The target was a eukaryotic peptidyl-tRNA hydrolase, an enzyme that frees tRNA from unfinished peptides. Its site combined helix and strand residues with two loops, and the binder was an antibody Fv.

Target sequence: MAAPGACGSGRLVQYVVVRADLQETLAWPLGAVIAQACHAATAAVHLYYHDSSTRSYLSQLDSMHKVVLEAPDEATLVNLSKILKEENIDHKLWIEQPENIPTCIALKPYPKEDVHKHLKRLKLLK

Starting Fv: VH: QVQLVQSGAEVKKPGASVKVSCKAFGYTFTSGAIHWVRQAPGQGLEWVGWIIPRSGRTNYAQKFQGRVTMTRDTSISTAYMELSRLRSDDTAVYYCARPYDTPSSLSIWGQGTMVTVSS VL: DIQMTQSPSSVSASVGDRVTIACRASESIYKVLNWYQQRPGKAPQLLIYAASNLQSGVPSRFSGSGSGTDFTLTINSLQPEDFATYYCQQGRTSPLTFGGGTKLEIK

Structure prediction before any mutation:
């Protein structure tokens, strides 16, 4: 009963959304911004560790796929988290300490097609 | 050990320009932003803007947009702030400063450069 | 822009006193608030970052608290070297903005 092309259509991606204004307007060093993505991605994997999609994603350690997108500001990031929660899409909104500010979202690993409509207006982080 | 050393005091006439330098010692100059903050005599602190030494990117407070230019020379670990079309209310001590523990907490300050604008 | 309001603008106190300085932001800055000490004729020095974290080398008699819009700096046993002006500063948004300062005078 396996569908043709299941490998390509079921490819799991972990989407990560980082605030672009951290570096562009607040002068965060590149390493600090990268750490936000690492924090959020690690936390999302931990929170949803027992989910079958997360376990499947992790079973191929040399082929994990991530896409890093940017949100232009805090309001966009927080609103996205609110929408993802309303749509029952599993994610982590990272709150950076010691400042206690929202910086990054990481989704649970999903097939692209399952979450794309919520993310399609965001650009790749460059 | 880490320090920022600024150029000396300047006296200017209205309409002129001034360029203040800030040389970094004891750390990798390109590792983080250099901020500029000024203080008029007897007054509080006012943020002017920042420069990212690695890229040269800048961000200025709206009040200074169009009059301030921040540059750097990474080969001598030095940042510059140039303020043009000087007015008497630009008379202030100008500080360079950099964050360390968090991106917005300015833990290392230069000694300040007094800029006096008088006719 | 986020406005930072400090109170009082000046305070006179004796060695050994407990002094509290308030800082209010015009909108939430979470914990992105820093405190500076400026002695006469000197550059500012960072005392506290992220509302409550002491900068390395700062005496433990200094403490900070608060989150959101209301913050305090406390000096628990005032010493003669604490004569200075104190500034709060928010870093949540550009431009970075400072409070108007609190001048601490020793009686």
């Amino acid at each position: 009963m396996a569908a043709p092309g299941a490998c390509g259509s079921g490819r799991l991606v972990q989407y990560v959304v980082v605030r672009a204004d951290l570096q562009e307007t607040l002068a965060w060093p590149l390493g600090a911004v990268i750490a936000q993505a690492c924090h959020a991605a690690t936390a999302a994997v931990h929170l949803y560790y027992h989910d079958s999609s997360t376990r499947s994603y992790l079973s191929q350690l040399d082929s994990m796929h991530k896409v890093v997108l940017e949100a232009p500001d805090e309001a966009t990031l927080v609103n996205l988290s609110k929408i993802l929660k309303e749509e029952n899409i599993d994610h982590k909104l990272w709150i950076e300490q010691p400042e206690n500010i929202p910086t990054c979202i990481a989704l649970k690993p999903y097939p692209k097609e399952d979450v794309h409509k919520h993310l399609k207006r965001l650009k790749l982080l460059k | 050990q880490v320090q920022l050393v600024q150029s000396g005091a300047e006296v200017k006439k209205p309409g002129a320009s001034v360029k203040v330098s800030c040389k970094a010692f004891g750390y990798t100059f390109t590792s983080g932003a250099i901020h500029w903050v000024r203080q008029a005599p007897g007054q509080g602190l006012e943020w002017v803007g920042w420069i990212i030494p690695r890229s040269g990117r800048t961000n200025y407070a709206q009040k200074f947009q169009g009059r301030v230019t921040m540059t750097r020379d990474t080969s001598i670990s030095t940042a510059y702030m140039e303020l043009s079309r000087l007015r008497s209310d630009d008379t202030a001590v100008y500080y360079c400063a950099r964050p360390y523990d968090t991106p917005s907490s300015l833990s290392i300050w230069g000694q300040g450069t007094m800029v006096t604008v008088s006719s | 822009d986020i406005q930072m309001t400090q109170s009082p603008s000046s305070v006179s106190a004796s060695v050994g006193d407990r002094v509290t300085i308030a800082c209010r932001a015009s909108e939430s800055i979470y914990k992105v608030l820093n405190w500076y000490q400026q002695r006469p004729g000197k550059a500012p020095q960072l005392l506290i970052y992220a509302a409550s974290n002491l900068q390395s080398g700062v005496p433990s008699r200094f403490s900070g608290s608060g989150s959101g819009t209301d913050f305090t700096l406390t000096i628990n046993s005032l010493q003669p070297e604490d004569f200075a002006t104190y500034y709060c500063q928010q870093g949540r948004t550009s431009p970075l903005t400072f409070g108007g300062g609190t001048k601490l005078e020793i009686k």

On the target, the site comprised Gln23 to Pro29, the acidic stretch from Glu96 to Pro102, and the helical residue Glu74. Binder residues are marked HC (heavy chain) or LC (light chain) and numbered sequentially along each chain; unmarked residues are the target's. Every structure and binding outcome here came from computation, not measurement.

## Round 1: HC W50Y/LC K31R

For the HC W50Y/LC K31R variant, predicted affinity fell sharply relative to the starting design, which remained the incumbent. In CDR-H2, HC Trp50 had rested against Glu24, Thr25 and Ala27 and hydrogen-bonded to the Thr25 backbone. Tyrosine traded the Glu24 packing for a bond to that residue's backbone. In CDR-L1, LC Arg31 kept the lysine's contacts with Glu99 and Asn100 and added a bond to the Pro98 backbone, while HC Arg57 reached Gln23 and Glu24. These contacts did not explain the loss, and neither substitution could be blamed alone.

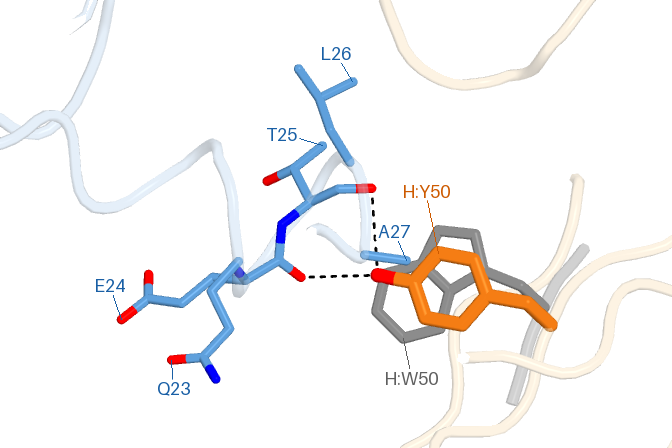
HC W50Y beside target Gln23 to Ala27, with the old side chain gray, the new one orange and target residues blue. Dashes in these pictures mark polar contacts in a single prediction; the description keeps to bonds found in a majority of the models.

## Round 2: LC R92G

Modelled binding for LC R92G showed a loss against the incumbent. LC Arg92 in CDR-L3 had formed a salt bridge with Glu74, whereas glycine only grazed Leu26. Removing the charge pair probably accounted for the loss, and arginine was retained.

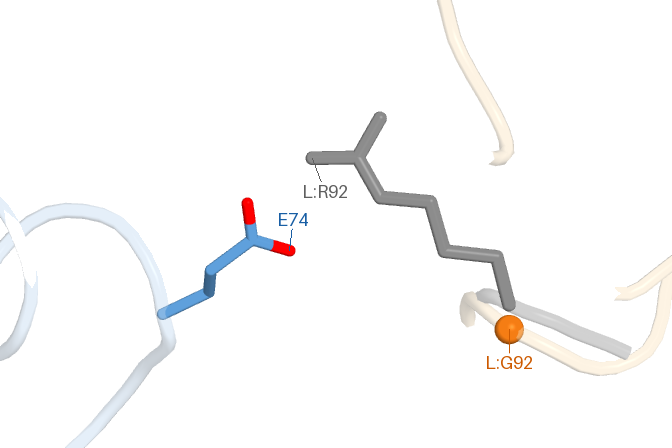
LC R92G beside target Glu74.

## Round 3: LC V32Y

Predicted affinity for LC V32Y went down steeply. LC Val32 in CDR-L1 had sat against Glu99, and the tyrosine variant could not be placed reliably. A large ring may not fit there, though no dependable contacts were available to show it. Valine stayed.

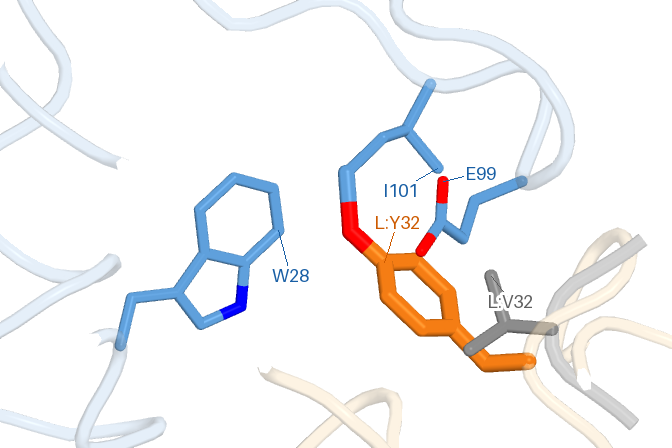
LC V32Y with target Trp28, Glu99 and Ile101.

## Round 4: HC I52K

For HC I52K, computed affinity rose, and the variant became the incumbent. HC Ile52 in CDR-H2 had simply leaned on Ala27. Lysine preserved that contact and hydrogen-bonded to the backbone of Gln23 and Trp28. It likely suited this spot because its hydrocarbon stem can pack while its amine reaches exposed carbonyls.

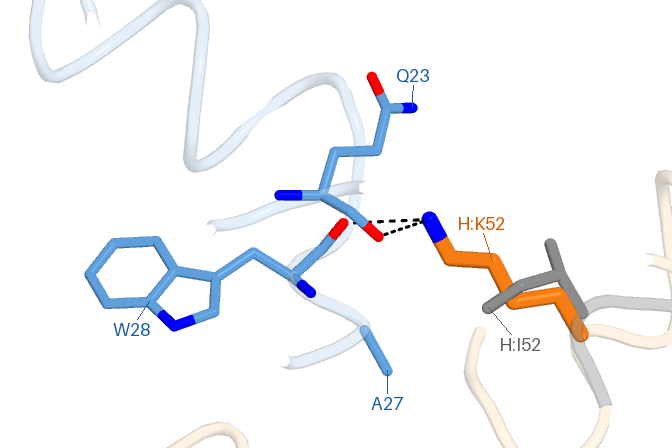
HC I52K with target Gln23, Ala27 and Trp28.

## Round 5: HC T102R

Modelled binding for HC T102R showed a gain over the incumbent, and the substitution was carried forward. HC Thr102 in CDR-H3 had lain against Pro98 and Glu99. Arginine instead formed salt bridges with Glu96 and Glu99 and a hydrogen bond to the Gln97 backbone. Nearby, LC Ala50 gained contact with Glu99 and LC Asn53 with Pro98. A long, positively charged side chain appeared to complement this acidic stretch.

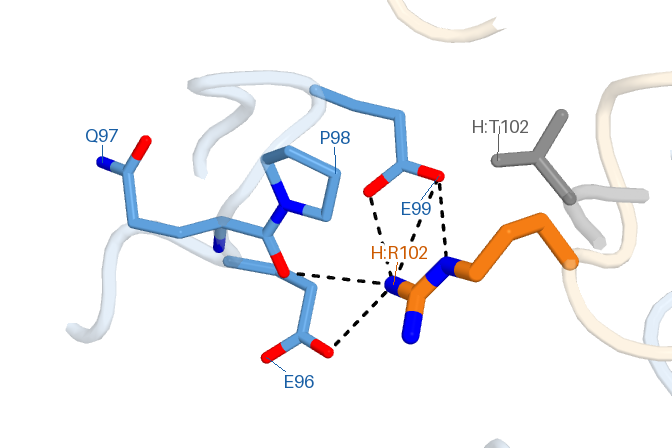
HC T102R with target Glu96 to Glu99.

## Round 6: HC P103F

Predicted affinity for HC P103F dropped far below that of the incumbent. HC Pro103 in CDR-H3 had nestled against Trp28, and phenylalanine left the binding geometry uncertain. Proline both restrains a loop and packs well on aromatic rings, so either role may have been lost. Proline was kept.

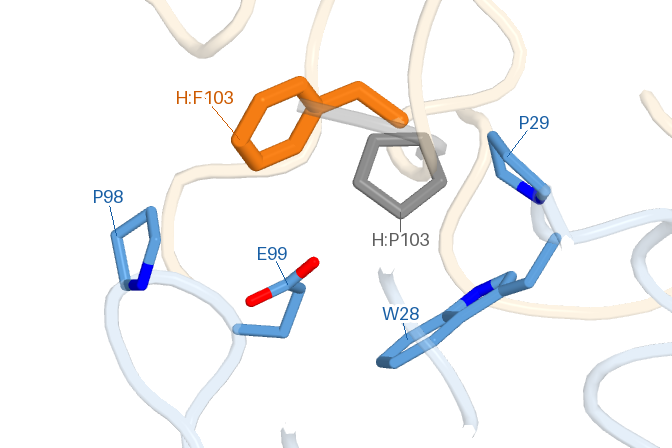
HC P103F with target Trp28, Pro29, Pro98 and Glu99.

## Round 7: HC P103L

For HC P103L, expected affinity fell, and the incumbent stood. Leucine contacted Pro98 and Glu99 in place of Trp28, while HC Arg102 picked up Trp28 and Ala32. LC Lys31 and LC Ala50 lost their packing against Glu99, as did LC Asn53 against Pro98. This suggested that replacing proline rearranged the interface at the light chain's expense.

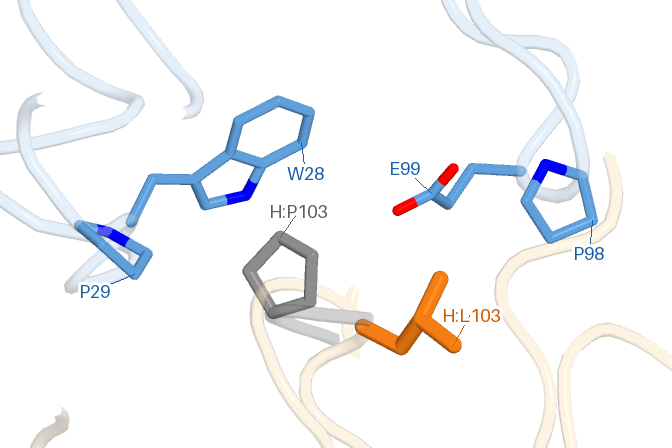
HC P103L with target Trp28, Pro29, Pro98 and Glu99.

## Round 8: HC P103Y/LC V32G

Modelled binding for HC P103Y/LC V32G showed a large loss, and the pair was discarded. It removed both the proline touching Trp28 and the valine touching Glu99, and no trustworthy arrangement emerged. The result fitted the earlier sensitivity of HC Pro103, but the glycine's share could not be separated.

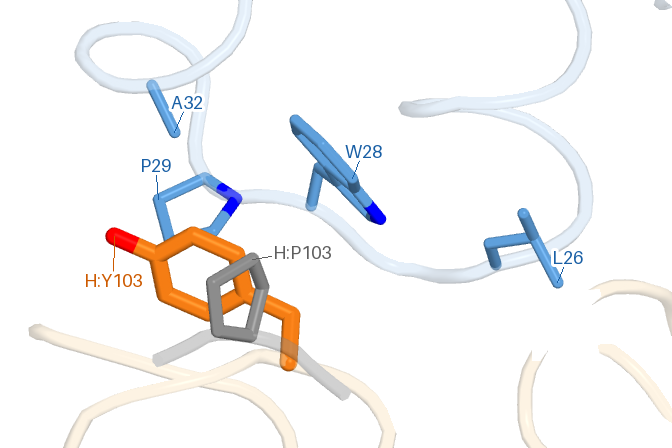
HC P103Y with target Leu26, Trp28, Pro29 and Ala32.

## Round 9: HC S104T/LC S94M

Predicted affinity for HC S104T/LC S94M went up, and both substitutions joined the incumbent. Each serine had made only glancing contact. In CDR-H3, HC Thr104 now fitted against Trp28 and Glu99 and hydrogen-bonded to the latter. In CDR-L3, LC Met94 lay across Thr25 and Leu26. HC Asn59 also gained a bond to the Thr25 backbone, and HC Arg102 met Pro98. Filling loosely packed space plausibly helped, although neither substitution was tested alone.

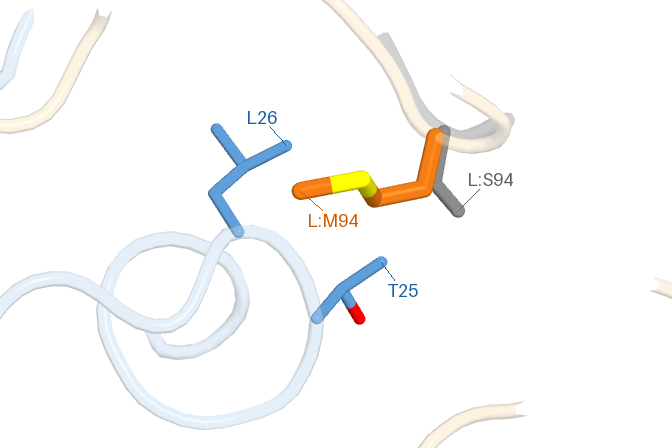
LC S94M with target Thr25 and Leu26.

## Round 10: HC W50F/P103Y

For HC W50F/P103Y, computed affinity fell heavily, leaving the incumbent unchanged. Neither new residue could be positioned with confidence. Phenylalanine lacks the ring NH that tryptophan can offer the Thr25 backbone, and tyrosine again replaced the proline facing Trp28. Either change, or both, could have been responsible.

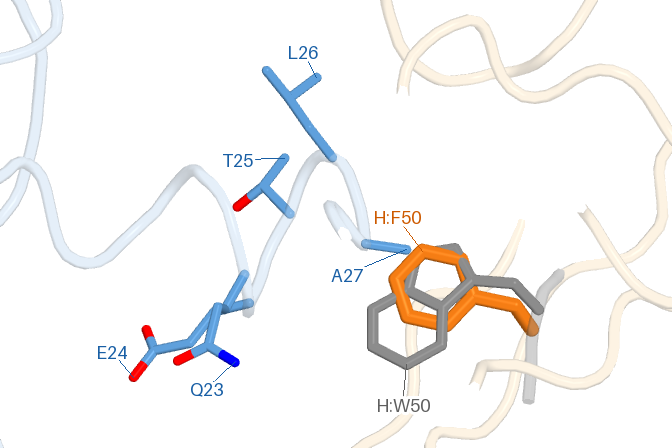
HC W50F with target Gln23 to Ala27.

## Round 11: HC T104Y

Modelled binding for HC T104Y showed a large loss, so threonine stayed. Tyrosine still touched and hydrogen-bonded to Glu99, but the Trp28 contact disappeared, along with the bond from HC Asn59 to Thr25. A hydroxyl alone was apparently insufficient; threonine's compact, branched shape probably let it meet both target loops at once.

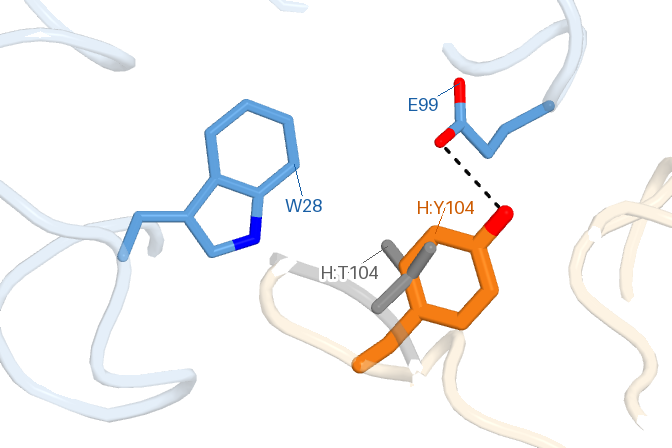
HC T104Y with target Trp28 and Glu99.

## Round 12: HC R102L

Predicted affinity for HC R102L went down, and arginine was retained. Leucine held the Pro98 contact but gave up the salt bridges to Glu96 and Glu99 and the bond to Gln97. Together with the earlier threonine, this implied that packing alone served this position less well than charge pairing and hydrogen bonding.

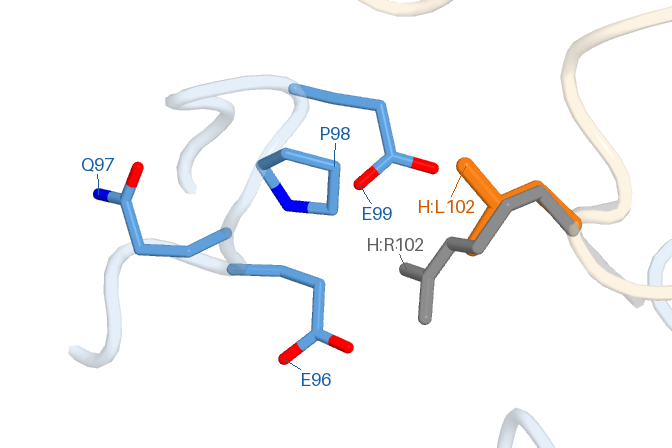
HC R102L with target Glu96 to Glu99.

## Round 13: HC W50Y/T104Y

For HC W50Y/T104Y, expected affinity fell far below the incumbent's, and neither substitution was kept. HC Tyr50 again exchanged Glu24 packing for a backbone hydrogen bond, and HC Tyr104 again lost Trp28. Because HC T104Y had produced a large loss by itself, the effect of HC W50Y remained unresolved.

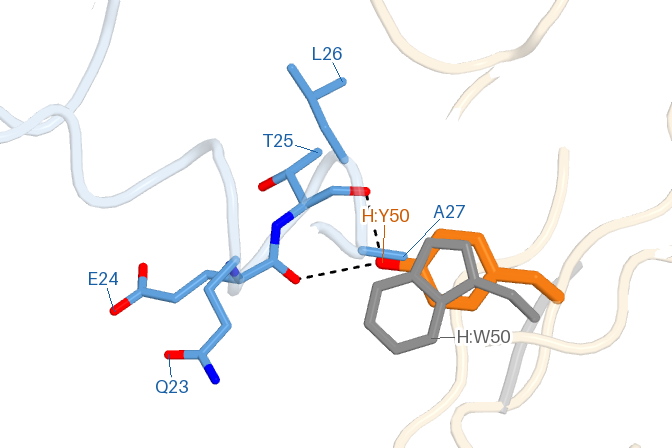
HC W50Y with target Gln23 to Ala27.

## Round 14: LC Y30E

Modelled binding for LC Y30E was roughly level with the incumbent, which was retained. LC Tyr30 in CDR-L1 had hydrogen-bonded to Glu74 and covered Glu74, Asn100, Ile101 and Pro102. Glutamate touched only Asn100 and Ile101, with a new hydrogen bond to Asn100, while HC Arg102 lost its Gln97 and Pro98 contacts. The reduced contacts did not readily explain the parity.

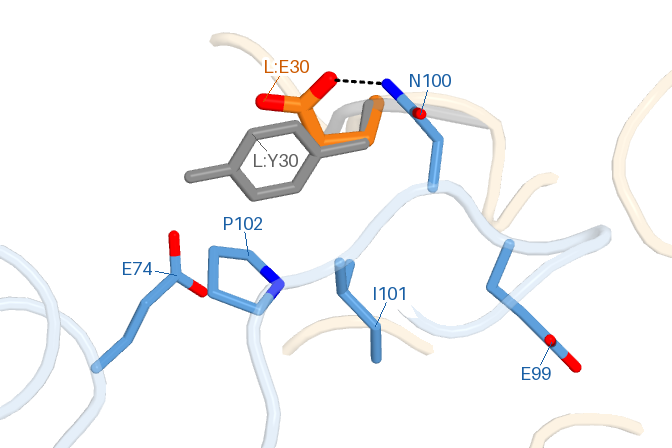
LC Y30E with target Glu74 and Glu99 to Pro102.

## The final design and the target's preferences

The best design was the incumbent from round 9, carrying HC I52K/T102R/S104T and LC S94M. It was predicted to bind far better than the start, with a confidently modelled interface.

Final Fv: VH: QVQLVQSGAEVKKPGASVKVSCKAFGYTFTSGAIHWVRQAPGQGLEWVGWIKPRSGRTNYAQKFQGRVTMTRDTSISTAYMELSRLRSDDTAVYYCARPYDRPTSLSIWGQGTMVTVSS VL: DIQMTQSPSSVSASVGDRVTIACRASESIYKVLNWYQQRPGKAPQLLIYAASNLQSGVPSRFSGSGSGTDFTLTINSLQPEDFATYYCQQGRTMPLTFGGGTKLEIK

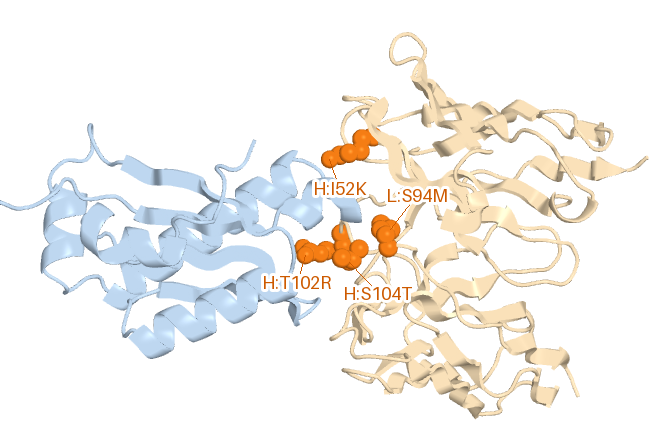
The final complex, with the target pale blue, the binder pale orange and side chains that differ from the start as orange spheres.

The predictions favored positive side chains where the target offered carboxylates or backbone carbonyls: HC Arg102 for Glu96 and Glu99, LC Arg92 for Glu74, and HC Lys52 for the Gln23 backbone. Around Trp28 and Glu99 they favored compact residues, namely HC Pro103, HC Thr104 and LC Val32. Hydrophobic LC Met94 over Thr25 and Leu26 was supported only in combination with HC Thr104. HC Trp50 remained the safer choice against Glu24, Thr25 and Ala27, although it was never replaced alone, whereas LC Tyr30 tolerated glutamate.

The predictions disfavored removing either salt-bridging arginine, replacing HC Pro103 with a larger residue, or putting aromatic rings at the compact positions. Added hydrogen bonds did not by themselves guarantee a predicted gain.